# Nanobody design against Neisseria RodA

The target is the rod shape-determining protein RodA from Neisseria, and the sequence used may cover only one domain. The binder is a 122-residue nanobody (VHH). Every structure and binding effect described here is a computed prediction, not a measurement.

Target sequence: MKITENHLAEATSFFSSSQGILQIGEQTYSEPICWQDGKISIVPQATIGELNEQIFISAIEAAENHPEVIIIGTGAKQQFMHPKIAAALSTYGVGLECMNTASACRTLVLLQGEGRSTWAWLWP

Starting nanobody: QVQLVESGGGVVQAGGSLRLSCAASGSLSNVASLAWYRQAPGNVRRLVAAIHIVLERINYEDSVRGRFTISRDNAENTVSLQMNSLKPEDTAIYYCNVRQVDLPARKFYDSWGQGTQVTVSS

The predicted pose of the binder on its target:
Amino acid sequence: MKITENHLAEATSFFSSSQGILQIGEQTYSEPICWQDGKISIVPQATIGELNEQIFISAIEAAENHPEVIIIGTGAKQQFMHPKIAAALSTYGVGLECMNTASACRTLVLLQGEGRSTWAWLWP
Amino acid sequence: QVQLVESGGGVVQAGGSLRLSCAASGSLSNVASLAWYRQAPGNVRRLVAAIHIVLERINYEDSVRGRFTISRDNAENTVSLQMNSLKPEDTAIYYCNVRQVDLPARKFYDSWGQGTQVTVSS
Repeated sequence: MKITENHLAEATSFFSSSQGILQIGEQTYSEPICWQDGKISIVPQATIGELNEQIFISAIEAAENHPEVIIIGTGAKQQFMHPKIAAALSTYGVGLECMNTASACRTLVLLQGEGRSTWAWLWP
Repeated sequence: QVQLVESGGGVVQAGGSLRLSCAASGSLSNVASLAWYRQAPGNVRRLVAAIHIVLERINYEDSVRGRFTISRDNAENTVSLQMNSLKPEDTAIYYCNVRQVDLPARKFYDSWGQGTQVTVSS
């Protein structure tokens, strides 16, 4: 059933995280995922320490349009990323915000409700 | 809008060298990459060499690796292609390309020069 025609809800995808399980809409994930405006893919990097600017820039260059912001859900606890990643993304006008995954999920729900173009990398 | 003017093309014998230059006028803000492409008769335009600004990487087409060198001069707002050990199959129109980010539109846009002919005779 197509959900995009439901005029009663602004967010067509719900994001939540509990006990190492991500829920996005009706699907659940126990491995890291990437969200790009409704498209989900599996993230091969098991930890956020494996991320570099090339991963994000490659995704941006493959897309028709760039997101306003990329949200990183770092797992149960907030972790920090190299500042060079944010610097590289700023050249493309793309913001980067890192937080624990539960907070990232809440943020994504809010941004979806505002209609803002947002991508996310989420570690359960 | 950036305007690109290529120079340095011409006729050269196989084994020879040429240096192409591309002068950019106008604003060069939010540059993602600088590149040279070429198009031989009856073929599509293909990448020859590129400088990826943010990743600080240079890529070359396999057939020119070791023979061609792409470089930039920020002070003179130019990008160059040094072409050594030229072969007849290098004969093509060479185009300068600048890819920039349109921040309000959140997408890339490309600027192209008019092209400069390189002809390598045996």

The site on the target consists of helical residues (E53, Q54, I57, E61, A88, T91 and Y92) and loop residues (E64 to E68, G93 and S117). Numbering is sequential along each chain, not by an antibody scheme, and all substitutions are in the binder. The starting nanobody has no reliable modelled pose and is the best design so far going into round 1.

1. L55K/R106S is predicted to compromise affinity for the target. It puts a charge in place of a CDR2 leucine and trades a CDR3 arginine for a small polar residue. Neither parent nor variant docks convincingly, so there are no contacts to explain the decline. The starting design stays.

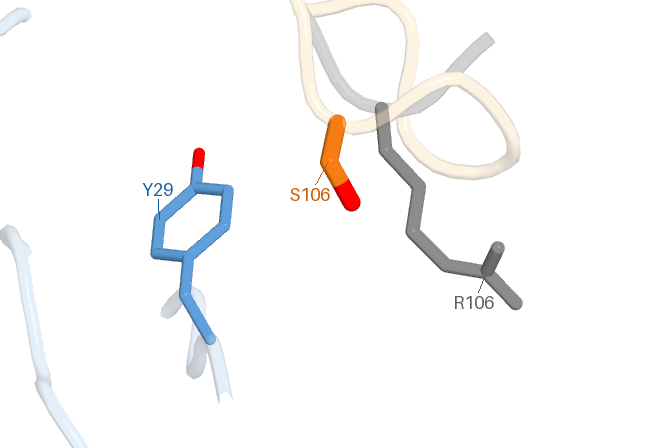
R106S near target Y29, with the old binder laid onto the new pose; in close-ups the old side chain is gray, the new one orange and target residues blue. Only one of the repeated predictions is pictured each time, with dashes for its possible hydrogen bonds; the text goes by what most predictions agree on, which may be fewer bonds.

2. With H52Y/K107I, the modelled interaction loses strength against the starting design. A CDR2 histidine becomes a larger aromatic residue, and a CDR3 lysine becomes branched and hydrophobic. The pose remains uncertain, leaving the cause unknown, and the pair is dropped.

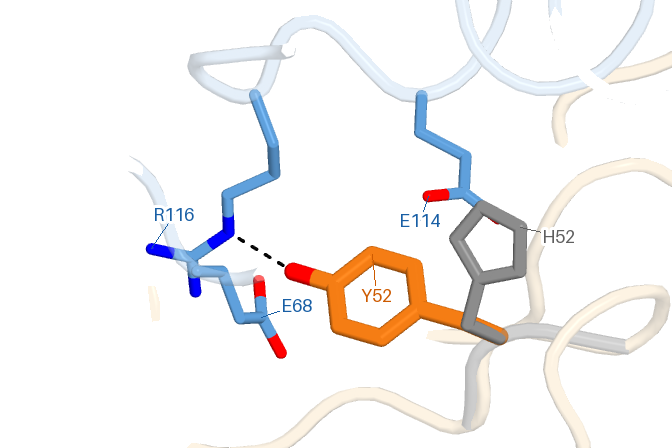
H52Y with target E68, E114 and R116, the old binder laid onto the new pose.

3. For L55I/L103P, the predicted consequence for complex formation is a loss. Isoleucine moves the side-chain branch closer to the CDR2 backbone, while proline restricts the CDR3 backbone. With no dependable pose before or after, neither can be tied to a contact. The starting design is retained.

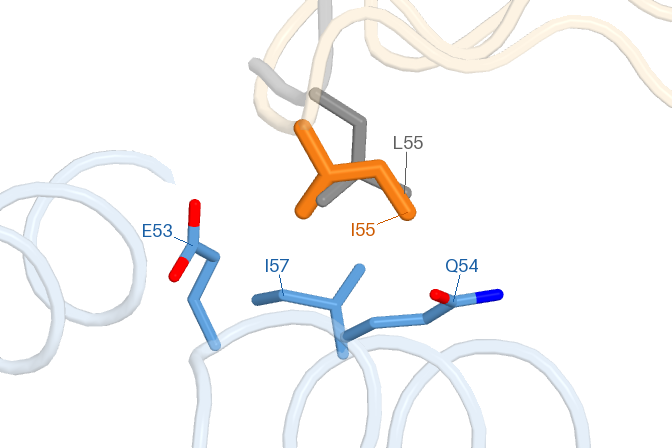
L55I with target E53, Q54 and I57.

4. Carrying N30G/A32V/K107R, the nanobody is predicted to be a far stronger binder than the starting design. A credible pose now appears. In CDR1, binder V32 packs against target Y92, while binder G30 makes no steady contact. In CDR3, binder R107 only grazes target E64, N65 and H66. Valine plausibly gives the tyrosine ring more nonpolar surface than alanine could, and glycine may let CDR1 adjust, but the three substitutions are not tested separately. All are carried forward in the new best design so far.

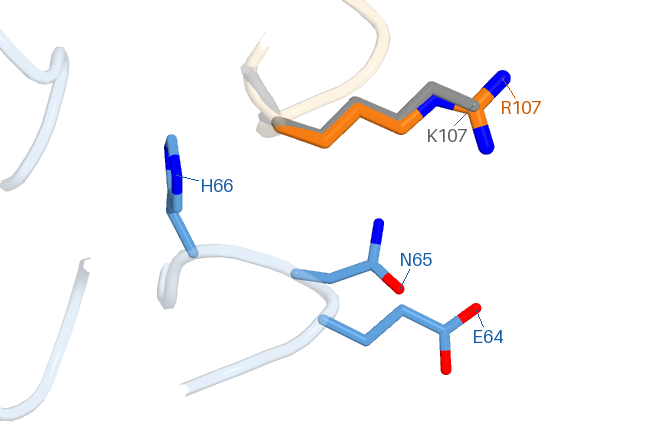
K107R with target E64, N65 and H66.

5. V54L/R57Y/R106Q severely compromises predicted affinity, and the pose is no longer reliable. In the best design so far, binder V54 nestles against target I57, A88, T91 and Y92, and binder R57 hydrogen-bonds to target Q54. Binder R106 lies against target H66 and E68, pairs its backbone with that of H66, and hydrogen-bonds to the backbone of target P67 and G93. Leucine may be too long for the valine's niche, and glutamine lacks arginine's reach and charge, though the blame cannot be divided. None is kept.

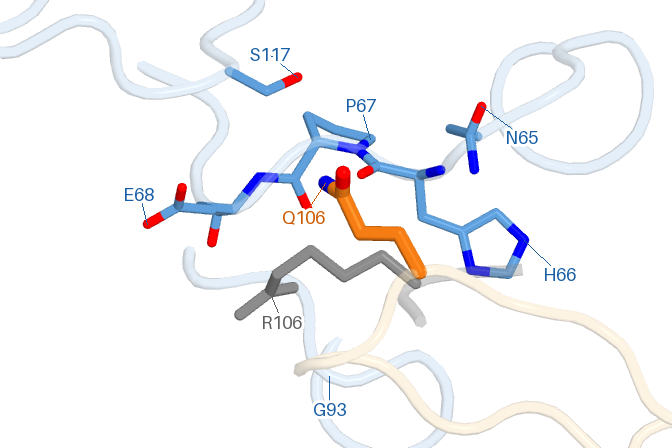
R106Q with target N65, H66, P67, E68, G93 and S117, the variant laid onto the earlier design's pose.

6. The computed interaction of the A105P/F108H variant loses much of the strength of the best design so far. Both positions are in CDR3. Binder A105 only brushes target N65, whereas binder F108 rests against target E61, H66 and Y92. The variant has no trustworthy pose. Histidine may be too polar to replace the phenyl ring, and proline removes a backbone NH and could reshape the loop next to binder R106. The round 4 design stays.

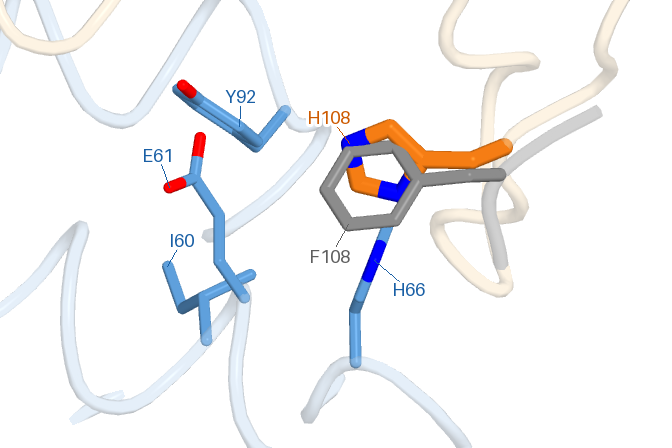
F108H with target I60, E61, H66 and Y92, the variant laid onto the earlier design's pose.

7. R107Y/F108E brings a large predicted loss in complex formation. The light contacts of binder R107 and the packing of binder F108 give way to an uncertain pose. Glutamate at 108 would put a negative charge beside target E61 and remove nonpolar cover from target Y92. Together with round 6, this suggests that the position needs a hydrophobic side chain, although a second substitution is present each time. The pair is dropped.

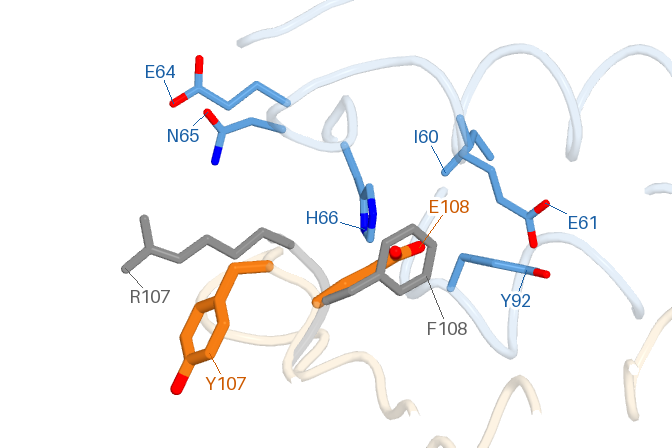
R107Y/F108E with target I60, E61, E64, N65, H66 and Y92, the variant laid onto the earlier design's pose.

8. With R57A/A105I, the nanobody is expected to be a far weaker binder than the best design so far. It no longer docks convincingly. Alanine cannot make the hydrogen bond from binder R57 to target Q54, but that bond is not necessarily the cause. A bulky isoleucine in place of binder A105 could crowd the target loop at N65 or distort CDR3. The round 4 design is retained.

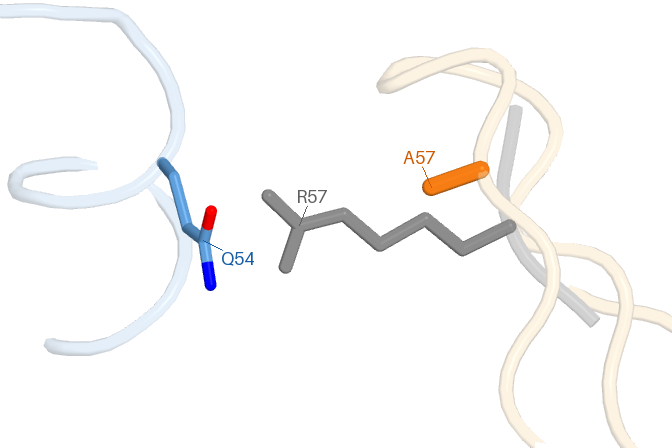
R57A with target Q54.

9. V54L/L55V/R107P sharply compromises predicted affinity, leaving no dependable pose. In the parent, binder V54 and L55 form a hydrophobic pair on the target helices, with L55 lying along target E53, Q54 and I57. Lengthening one and shortening the other keeps the chemistry but may spoil the fit. Proline in place of the lightly touching binder R107 could also bend CDR3 away from the target. None is carried forward.

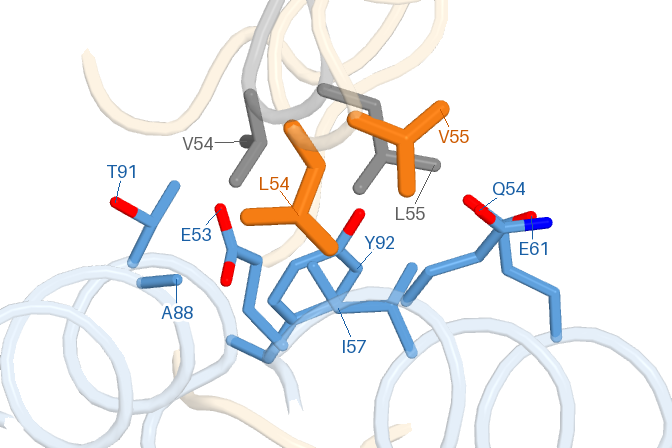
V54L/L55V with target E53, Q54, I57, E61, A88, T91 and Y92, the variant laid onto the earlier design's pose.

10. The modelled interaction of the L103F/Y109D variant gains strength over the best design so far. In CDR3, binder L103 only skims target Y92 and G93, whereas F103 packs against both. A broad, flat ring plausibly suits the surface that a glycine leaves open. Binder position 109 has no steady contact as either tyrosine or aspartate. Nearby, binder R106 gains a salt bridge to target E68 and gives up its hydrogen bonds to the backbone of target P67 and G93. The new packing is a likely contributor, though it is not isolated. Both substitutions are carried forward.

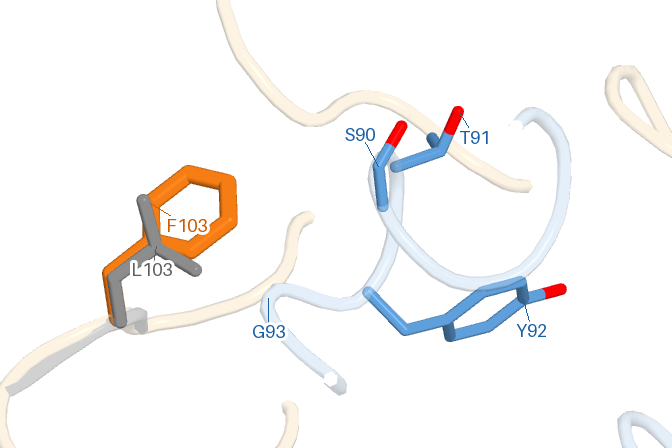
L103F with target S90, T91, Y92 and G93.

11. For R57E/F108L, the predicted effect on complex formation is a gain over the round 10 design. Binder E57 barely reaches target Q54, so the arginine's hydrogen bond is evidently dispensable here. Binder L108 keeps the packing on target E61 and Y92 but not on H66, suggesting that this position needs nonpolar character more than a ring. Binder R106 loses its salt bridge to target E68 and gains a backbone hydrogen bond to target H66. These mixed changes do not clearly explain the improvement. The variant becomes the best design so far.

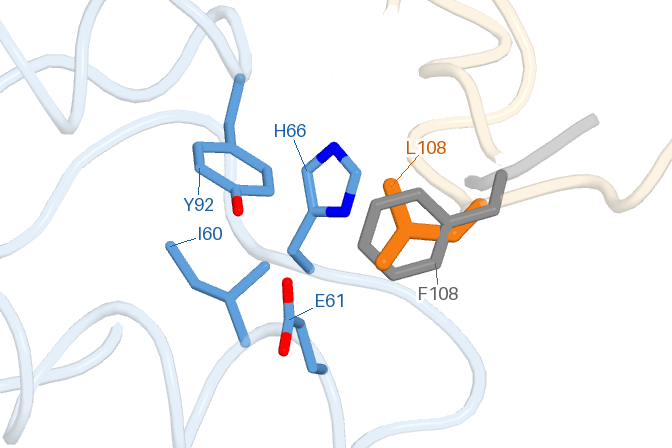
F108L with target I60, E61, H66 and Y92.

12. Carrying L55Y/F103Y/R107K, the nanobody is predicted to be a far weaker binder than the round 11 design. Its pose becomes unreliable. Tyrosine may be too bulky for the place of binder L55 along target E53, Q54 and I57. At binder 103 it adds a hydroxyl to the ring that lies on target Y92 and G93. R107K restores the starting lysine at a position with only glancing contacts. Any of the three could contribute, and none is kept.

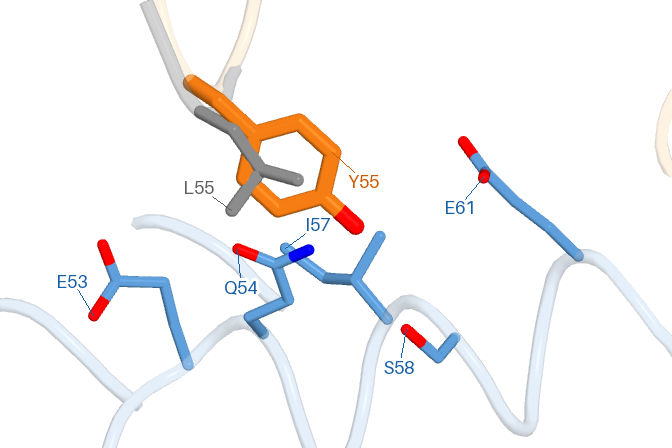
L55Y with target E53, Q54, I57, S58 and E61.

13. S29D/I53L leaves predicted affinity about unchanged. Neither binder position, 29 in CDR1 or 53 in CDR2, has a steady target contact before or after, which probably explains the tolerance. The round 11 design stays.

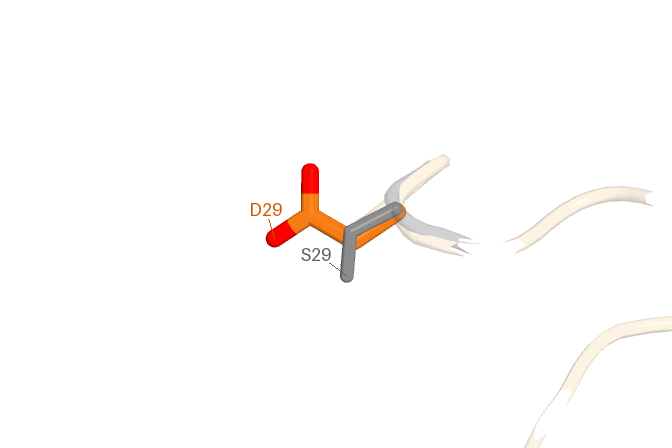
S29D, with no target residue close enough to be drawn.

14. The computed interaction of the S29D/S33R/Q100K variant loses strength against the best design so far. None of these binder positions touches the target steadily in either design, so contacts do not explain the result. S29D is tolerated alongside I53L in round 13, which casts suspicion on the new positive charges at 33 in CDR1 and 100 in CDR3. They might disturb the loops indirectly. The set is dropped.

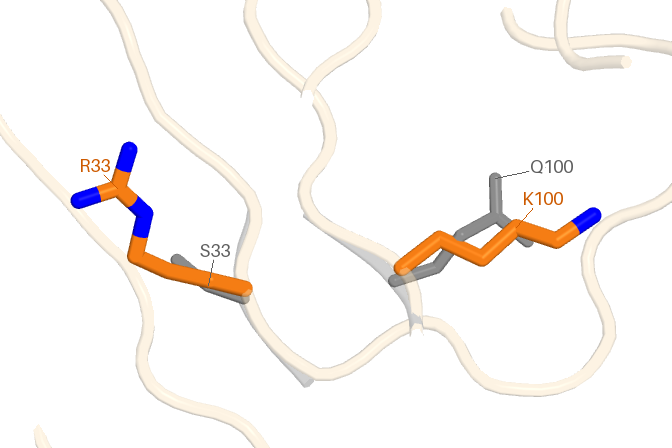
S33R/Q100K, with no target residue close enough to be drawn.

15. E57N/R106Y produces a large predicted loss in complex formation, with no credible pose remaining. Binder E57 has only a slight contact with target Q54 to lose. Binder R106, by contrast, packs on target H66 and E68 and is hydrogen-bonded to H66, including backbone to backbone. A rigid, uncharged ring may be unable to lie along this loop as arginine does, making R106Y the likelier cause, though it is not tested alone. Neither substitution is kept.

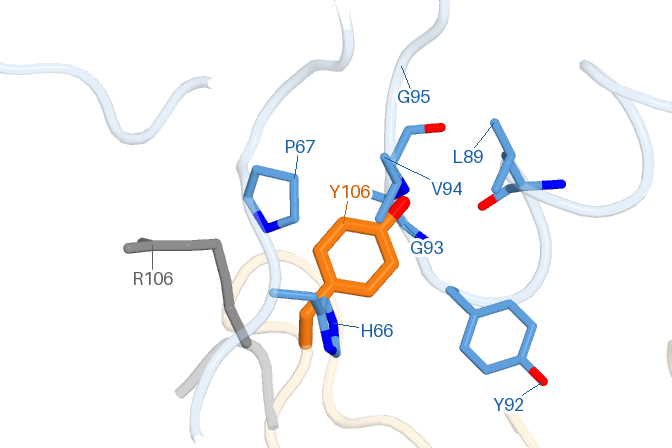
R106Y with target H66, P67, L89, Y92, G93, V94 and G95, the variant laid onto the earlier design's pose.

The best design overall comes from round 11 and carries N30G/A32V/R57E/L103F/K107R/F108L/Y109D. It is predicted to bind far better than the starting nanobody, with moderate confidence in the modelled interface.

Final nanobody: QVQLVESGGGVVQAGGSLRLSCAASGSLSGVVSLAWYRQAPGNVRRLVAAIHIVLEEINYEDSVRGRFTISRDNAENTVSLQMNSLKPEDTAIYYCNVRQVDFPARRLDDSWGQGTQVTVSS

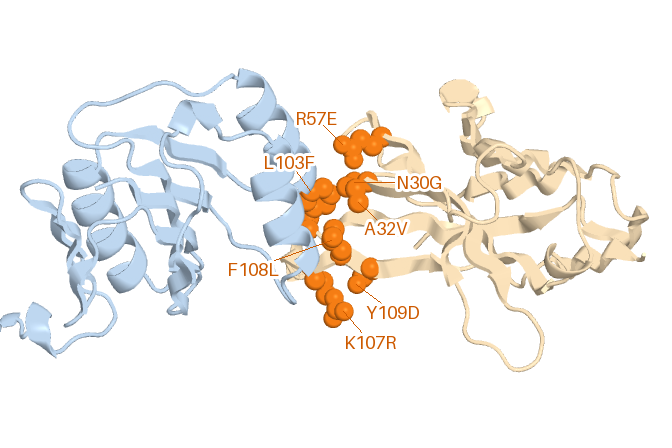
The whole final complex, with the target pale blue, the binder pale orange and side chains that differ from the start as orange spheres.

The predictions favor a binder that surrounds target Y92 with nonpolar side chains. Binder V32, V54, V101, F103 and L108 all pack against it, while binder H52 hydrogen-bonds to target Y92 and E61. Along the target helices, the preferred pair is a compact valine at binder 54 and a leucine at 55. At the target loop, the models favor a small alanine at binder 105, whose backbone hydrogen-bonds to target N65, and an arginine at 106 lying against target H66 and E68. Neither the salt bridge to target E68 nor the hydrogen bond to target Q54 appears essential.

The predictions argue against reshaping binder 54 and 55, replacing R106, putting bulk at 105 or polar residues at 108, introducing proline into CDR3, and adding positive charges at 33 and 100. Each is seen only in combination with other substitutions, so these cautions are inferences.